Interviewer: What surface does this binder cover?

Designer: A mostly helical face of an LHH domain-containing protein from Streptococcus, where valines, alanines and phenylalanines lie among charged and polar residues. The binder is a 79-residue miniprotein with three helices. Every structure and effect on binding here is computed, not measured.

Interviewer: The target sequence is: MIEGLKTVAEAVKPVVNEVGKRAIDAFEKPIDSDKRLEAASDNKTTFRYDGLSKPQEFLAQAQGFPKEIAKDIYNSQELKHYMDIGMRAVQFGQKENGEPRFCLIPKDLSFDRVVDSQGRTNAERLQSGLLPIKDGQPLEVHHIGQKNGGHYALLTKEEHIKNGNKEMLHKPGKSDVDHSLDFARDKRSITKVLMEEQV

The starting binder is: MKRKYKKDFDFDPRDYDFDEDFAEAFKDLLAIIKEELEDPNSGLTEEEKEELREVLKKAAEGDYAGAIYLFFKFIRSVR

Structure prediction before any mutation:
């Protein structure tokens, strides 16, 4: 369904967003006592990578995140991060088994203001196959759940890598994600869908 | 041009298993809702507050799945 029903996109009200984040905290999975001691022993932020609880998955879906993305989110901090940015999902393709593939994008992207040093708008950047700029930074692709053939989030470098976000979004250890083969095709699909939404 | 979906949810709140861990989390959720309703500086409208009162009413009636459903509907309705 690509809708004829025109809906003005609603900004997430800050107070409702904060109630939602408090509800996410209420639904946290129990932590093993030994793991709790290790996390508190002496260092910086330690993240879980074992997924959302079932109530947290339902809460994510209530927030508009597709169930396919909710199942791949590593932890509640990641979910809250997408909520804080104010992200929405766009379907850009399908997996081999027919399941939809989604990309999260910021709701508040401007497509008609000049955003780069060449005088281009984000609409013009998309026409050239480039990802949009947000807050002066090109958006980067994050592989949600670090899975090939999965879902993406478009994040600034600040949102993706800095301020502890790298550790929040990336499970330690070896990643099997192949950035070279499927990414170019997926990027073209994403930019095409984004252009179609802005017409 | 265009692009959206219109359903309450792709899930049924009765899919929750109301075990002891969920019961504790649900009690915490109800406490959060009560705090918001009692906060004079809450940014909620009167309509939004009434929606949360209905959540508490369902919970008091023992209809926990209904309470969760209404809470999730509240969260979605203002997103």

Each variant builds on the best so far, the working design. Binder Phe72, in helix 3, rests against target Phe58, Leu59 and Ala62. Does Phe72 to Asp weaken or strengthen binding?

Designer: It weakens predicted binding, and the binder has no reliable placement. The likely cause is a charge replacing a ring in a hydrophobic patch, where shedding water is costly.

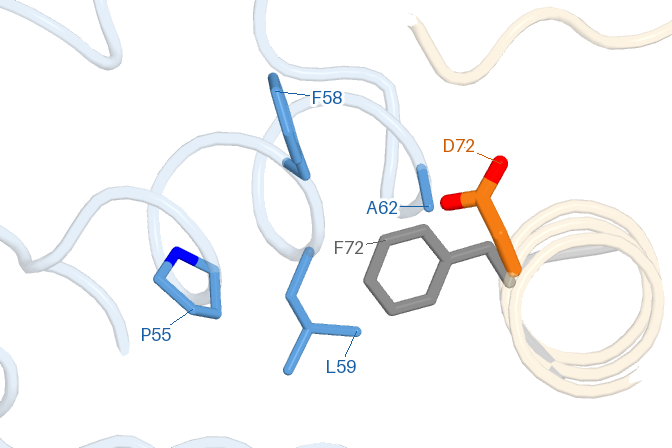
Binder Phe72 to Asp, with the old side chain gray, the new one orange, and target Pro55, Phe58, Leu59 and Ala62 blue. Only one of the repeated predictions is pictured each time, with dashes for its possible hydrogen bonds; only those that persist from model to model count as bonds in the text.

Interviewer: Binder loop residue Phe11 touches target Phe58 and Gln61, while the binder's Phe22, in helix 1, touches target Phe27 and Pro55. Both to Val: gain, loss, or wash?

Designer: A predicted loss, with the pose uncertain. Valine is hydrophobic but probably too short to replace these rings, though the two effects can't be separated.

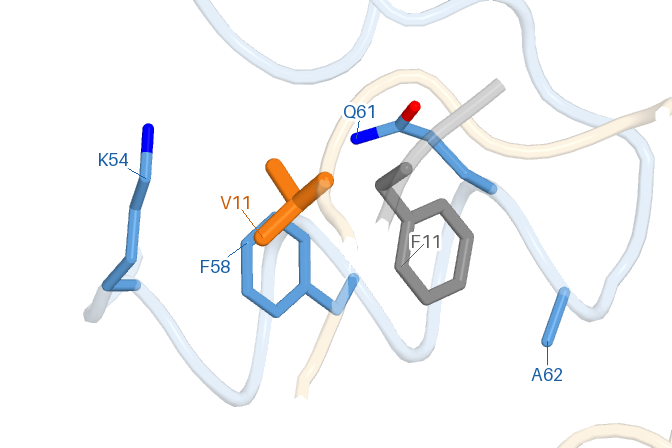
Binder Phe11 to Val, near target Lys54, Phe58, Gln61 and Ala62.

Interviewer: Binder Lys4, in a loop, has no stable target contact. How would binding shift with Lys4 to Asp?

Designer: It is predicted to stay about level, so the mutation isn't kept. Aspartate finds no partner either, which may be why reversing the charge matters little.

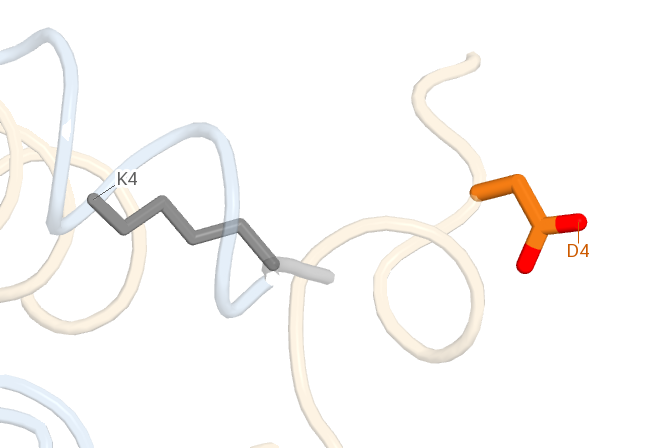
Binder Lys4 to Asp, with no target residue close enough to draw.

Interviewer: In the binder's loop, Asp10 grazes target Gln61, and Tyr16 meets target Pro55 and Phe58. Its helix 1 residue Ile32 lies against target Arg22. Would Asp10 to Gln, Tyr16 to Met and Ile32 to Thr bind less well than the working design?

Designer: Yes, less well in the prediction, and no dependable pose emerges. Losing a ring and shortening Ile32 could both thin the packing, but no single mutation can be blamed.

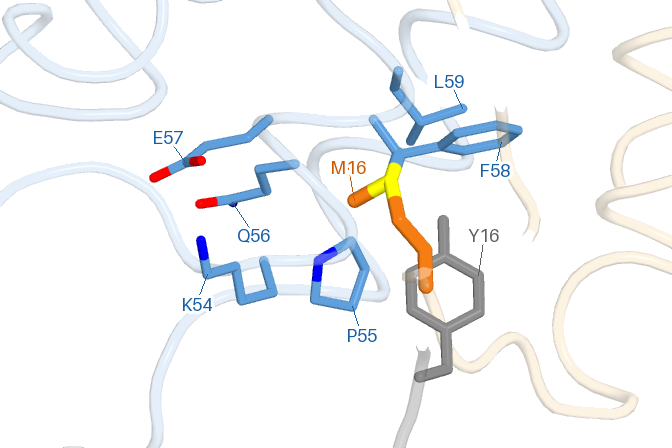
Binder Tyr16 to Met, beside the target stretch from Lys54 to Leu59.

Interviewer: Binder Ala25, in helix 1, sits against target Phe27. How would you characterise Ala25 to Trp?

Designer: Impaired binding, as modelled, with no clear docking position. I infer that the space is too tight for so large a ring.

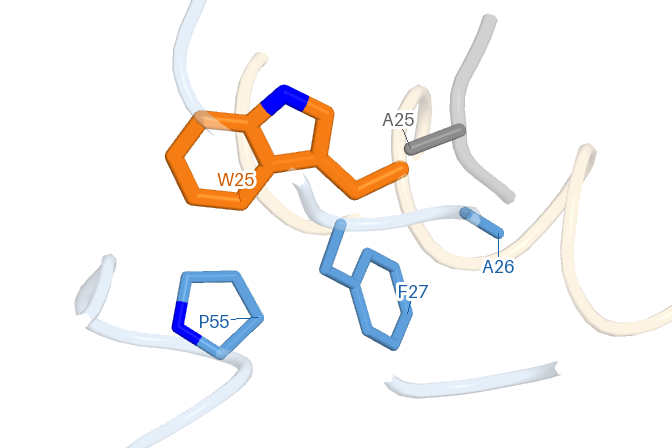
Binder Ala25 to Trp, near target Ala26, Phe27 and Pro55.

Interviewer: Back to binder Asp10, which only brushes target Gln61. Does Asp10 to Arg weaken or strengthen binding?

Designer: It weakens computed binding and leaves the pose unsettled. That faint contact doesn't explain it; perhaps aspartate helps shape the loop.

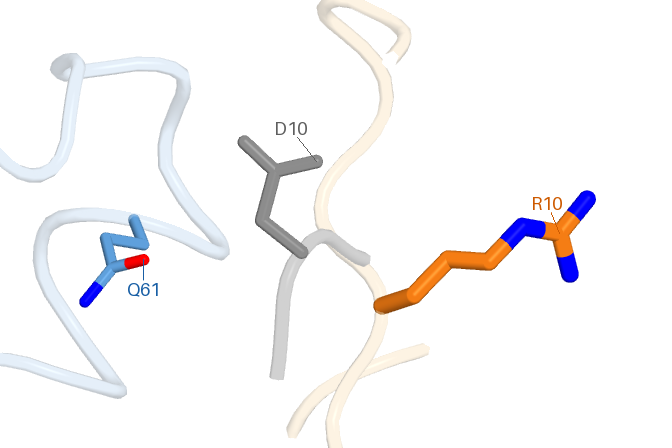
Binder Asp10 to Arg, beside target Gln61.

Interviewer: In binder helix 3, Arg76 touches target Ala62, and its neighbour Ser77 makes no lasting contact. Arg76 to Phe with Ser77 to Leu: gain, loss, or wash?

Designer: A predicted loss. Without a trustworthy pose the cause is unclear, though both hydrophobic replacements may be left facing water.

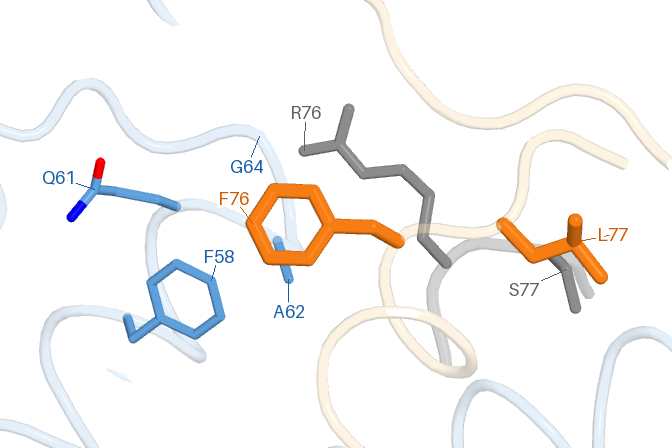
Binder Arg76 to Phe and Ser77 to Leu, near target Phe58, Gln61, Ala62 and Gly64.

Interviewer: In the binder's loops, Tyr5 has no regular target partner, and Leu44 touches target Val15. How would binding shift with Tyr5 to Arg and Leu44 to Phe?

Designer: Hardly at all, by prediction, so neither is kept. The new ring reaches target Val15, Val16 and Val19, but binder Phe72 loses target Ala62 and binder Phe74 loses target Val16. The changes may cancel.

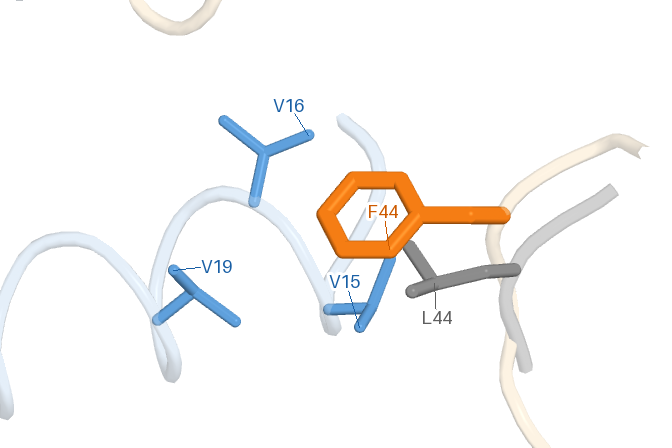
Binder Leu44 to Phe, with target Val15, Val16 and Val19.

Interviewer: In binder helix 1, Asp28 skims target Ala26, and Leu29 skims target Ala23, Ala26 and Phe27. Binder Arg76 meets target Ala62. Would Asp28 to Asn, Leu29 to Tyr and Arg76 to Glu bind less well?

Designer: Yes, that is the prediction, and the placement is doubtful. Tyrosine might crowd the target helix, but either charge change could also contribute.

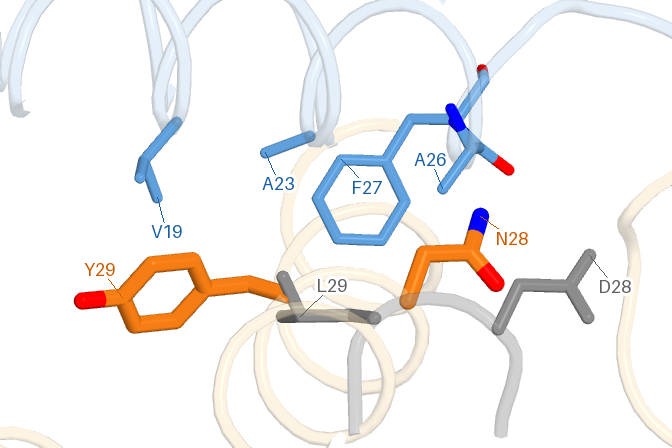
Binder Leu29 to Tyr and Asp28 to Asn, near target Val19, Ala23, Ala26 and Phe27.

Interviewer: Binder Glu35, in helix 1, forms a salt bridge with target Arg22. In binder helix 3, Phe71 covers target Val19 and Ala23, and Ile75 meets target Gln63. Characterise Glu35 to Ile, Phe71 to Met and Ile75 to Lys together.

Designer: Impaired predicted binding, without a convincing pose. The variant removes a charge pair and a ring and may bury a lysine; any of these could hurt.

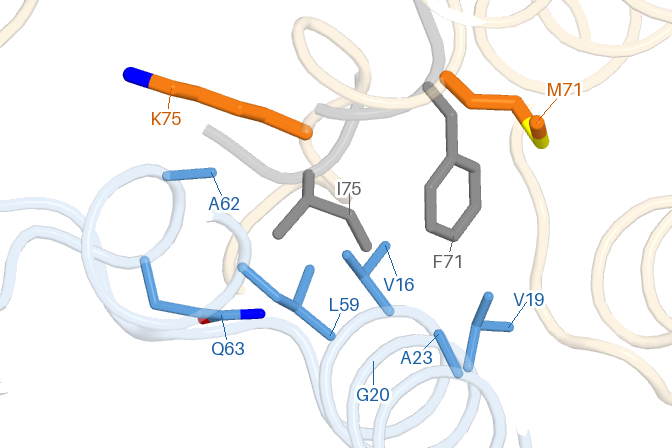
Binder Ile75 to Lys and Phe71 to Met, with target residues including Val19, Ala23, Leu59 and Gln63.

Interviewer: Binder Ala25 touches target Phe27, while binder Ile68, in helix 3, has no persistent contact. Do Ala25 to Ser and Ile68 to Met weaken or strengthen binding?

Designer: They strengthen predicted binding, and both enter the working design. Ser25 keeps target Phe27 and hydrogen-bonds to the backbone of target Ala26. Met68 makes no firm contact, and binder Tyr16 slips off target Pro55. Serine plausibly adds a bond while fitting where tryptophan could not, but its effect isn't isolated.

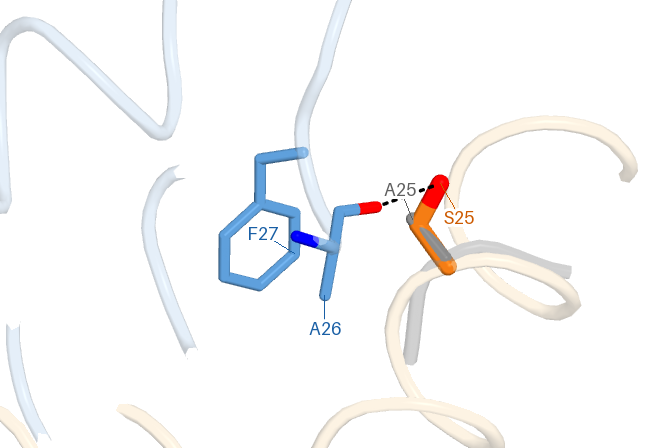
Binder Ala25 to Ser, with target Ala26 and Phe27.

Interviewer: Binder Tyr16 now lies against target Lys54 and Phe58. Tyr16 to Phe: gain, loss, or wash?

Designer: A computed gain, and it carries forward. Phe16 contacts target Pro55 and Phe58. Without the hydroxyl, the ring probably settles more easily onto this nonpolar patch.

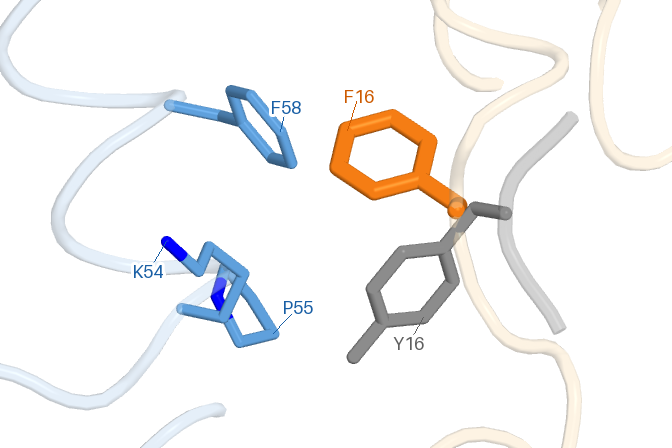
Binder Tyr16 to Phe, with target Lys54, Pro55 and Phe58.

Interviewer: Binder loop residue Phe9 rests on target Ala62. How would binding shift with Phe9 to Tyr?

Designer: It is expected to weaken. Tyr9 meets target Gly64 instead, and binder Phe74 loses target Val19. Accommodating the hydroxyl may displace the ring and disturb packing elsewhere.

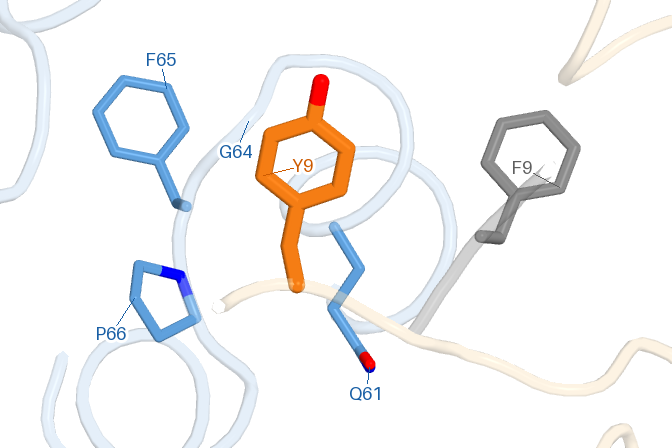
Binder Phe9 to Tyr, near target Gln61, Gly64, Phe65 and Pro66.

Interviewer: Binder Leu44 touches target Val15; binder Glu48, in helix 2, pairs with target Lys13; and binder Phe74, in helix 3, covers target Val16 and Val19. Would Leu44 to Phe, Glu48 to Val and Phe74 to Ala bind less well?

Designer: Yes, far less well, as modelled. Phe44 spans all three valines, but Val48 and Ala74 make no sustained contact. Binder Glu36 also loses its salt bridge to target Arg22, and binder Phe71 loses target Leu59. Since Phe44 appears in an earlier neutral variant, I suspect the two shorter side chains.

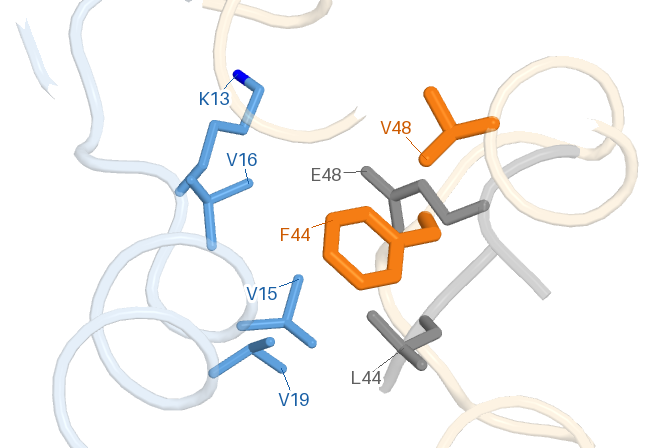
Binder Leu44 to Phe and Glu48 to Val, near target Lys13, Val15, Val16 and Val19.

Interviewer: Arg79, at the binder's tail, now just grazes target Ala11. Characterise Arg79 to Asn.

Designer: Impaired binding, by prediction. Yet Asn79 hydrogen-bonds to the backbone of target Ala62 and Gln63 and leans on the latter. The contacts don't explain this loss.

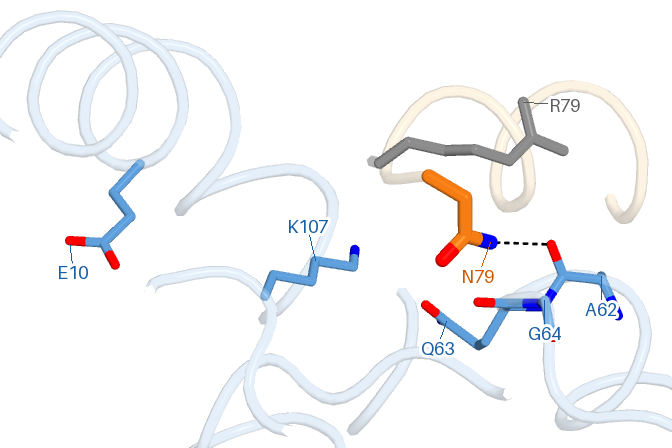
Binder Arg79 to Asn, with target Glu10, Ala62, Gln63, Gly64 and Lys107.

Interviewer: Binder Phe22 bridges target Phe27 and Pro55, and binder Leu44 meets target Val15. Do Phe22 to Ile and Leu44 to Met weaken or strengthen binding?

Designer: They weaken predicted binding greatly. Met44 keeps its contact, but Ile22 holds only target Pro55. Binder Phe72 loses target Ala62, and binder Phe74 loses target Val19. The missing ring at 22 is a plausible cause, consistent with the earlier valine variant, though neither isolates it.

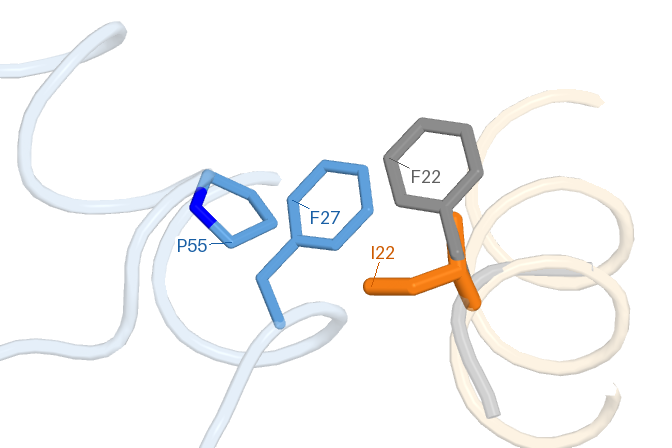
Binder Phe22 to Ile, with target Phe27 and Pro55.

Interviewer: Binder Glu35 has that salt bridge to target Arg22. Glu35 to Lys: gain, loss, or wash?

Designer: A modelled loss. Lys35 doesn't engage the target, presumably because attraction to the arginine becomes repulsion.

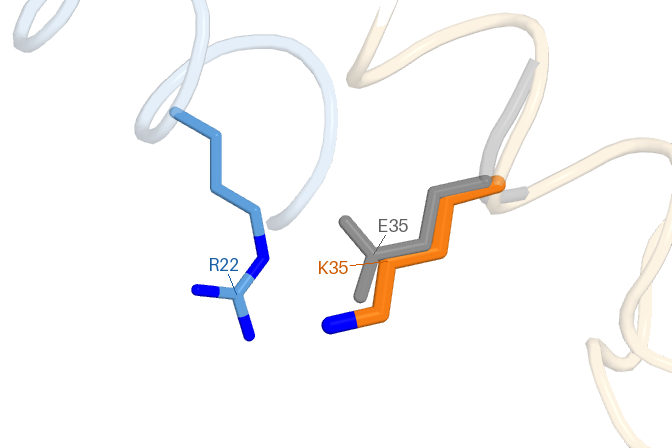
Binder Glu35 to Lys, beside target Arg22.

Interviewer: Binder Phe9 touches target Ala62, binder Phe16 touches target Pro55 and Phe58, and binder Glu48 pairs with target Lys13. How would binding shift with Phe9 to Thr, Phe16 to Leu and Glu48 to Phe?

Designer: It is predicted to strengthen greatly, and all three are kept. Thr9 only brushes target Gln61, Leu16 fits against target Lys54, Pro55 and Phe58, and Phe48 covers target Val12 and Val16. The pose shifts: binder Val78 gains target Lys13, binder Arg79 gains target Gln63, and binder Glu36 loses its salt bridge to target Arg22. Phenylalanine may bury hydrophobic surface that valine at 48 could not reach, but the credit belongs to the set.

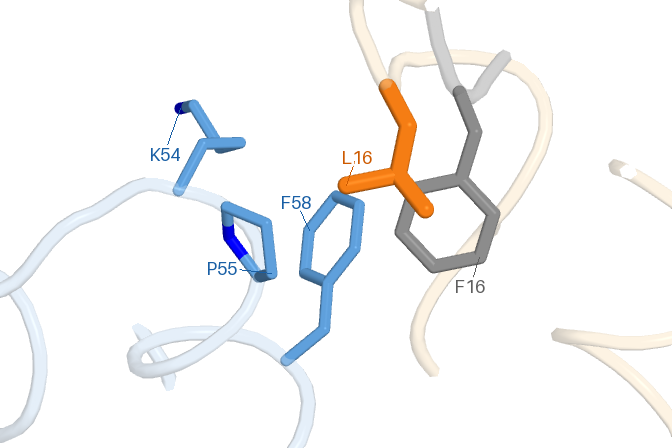
Binder Phe16 to Leu, with target Lys54, Pro55 and Phe58.

Interviewer: Which design comes out best overall?

Designer: That one, with a confidently modelled interface and far better predicted binding than the start. It carries Phe9 to Thr, Tyr16 to Leu, Ala25 to Ser, Glu48 to Phe and Ile68 to Met.

Its sequence is: MKRKYKKDTDFDPRDLDFDEDFAESFKDLLAIIKEELEDPNSGLTEEFKEELREVLKKAAEGDYAGAMYLFFKFIRSVR

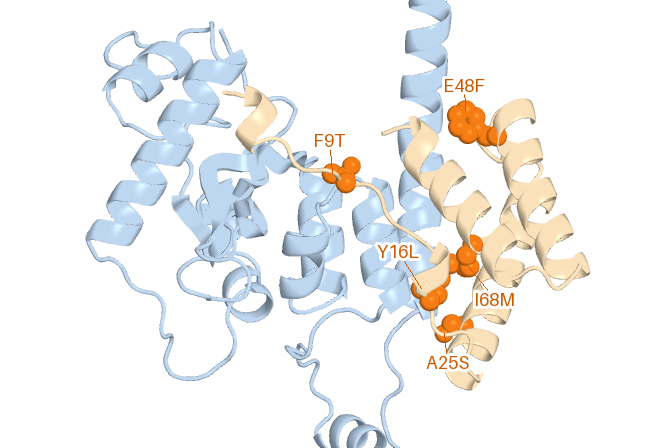
The whole final complex, with the target pale blue, the binder pale orange, and side chains that differ from the start as orange spheres.

Interviewer: So what does this target want from a binder?

Designer: The predictions favor broad hydrophobic coverage. Binder Phe11, Leu16 and Phe72 gather around target Phe58, and binder Phe22 links target Phe27 and Pro55. Binder Leu44, Phe48, Phe71 and Phe74 cover the target's ridge of Val12, Val15, Val16 and Val19. Single mutations support phenylalanine over aspartate at 72 and over tyrosine at 16; the rest is inferred from contacts and combined mutations.

Among polar contacts, they favor an acid at binder position 35, facing target Arg22, and a small residue at binder position 25, where serine can bond to the target backbone.

They disfavor bulk at binder position 25, charge at 72 and lysine at 35, and probably smaller side chains at 22 and 74. Tyrosine at 9, arginine at 10 and asparagine at 79 also lower predicted binding, the last despite new hydrogen bonds, so an added contact is worth judging against the whole interface.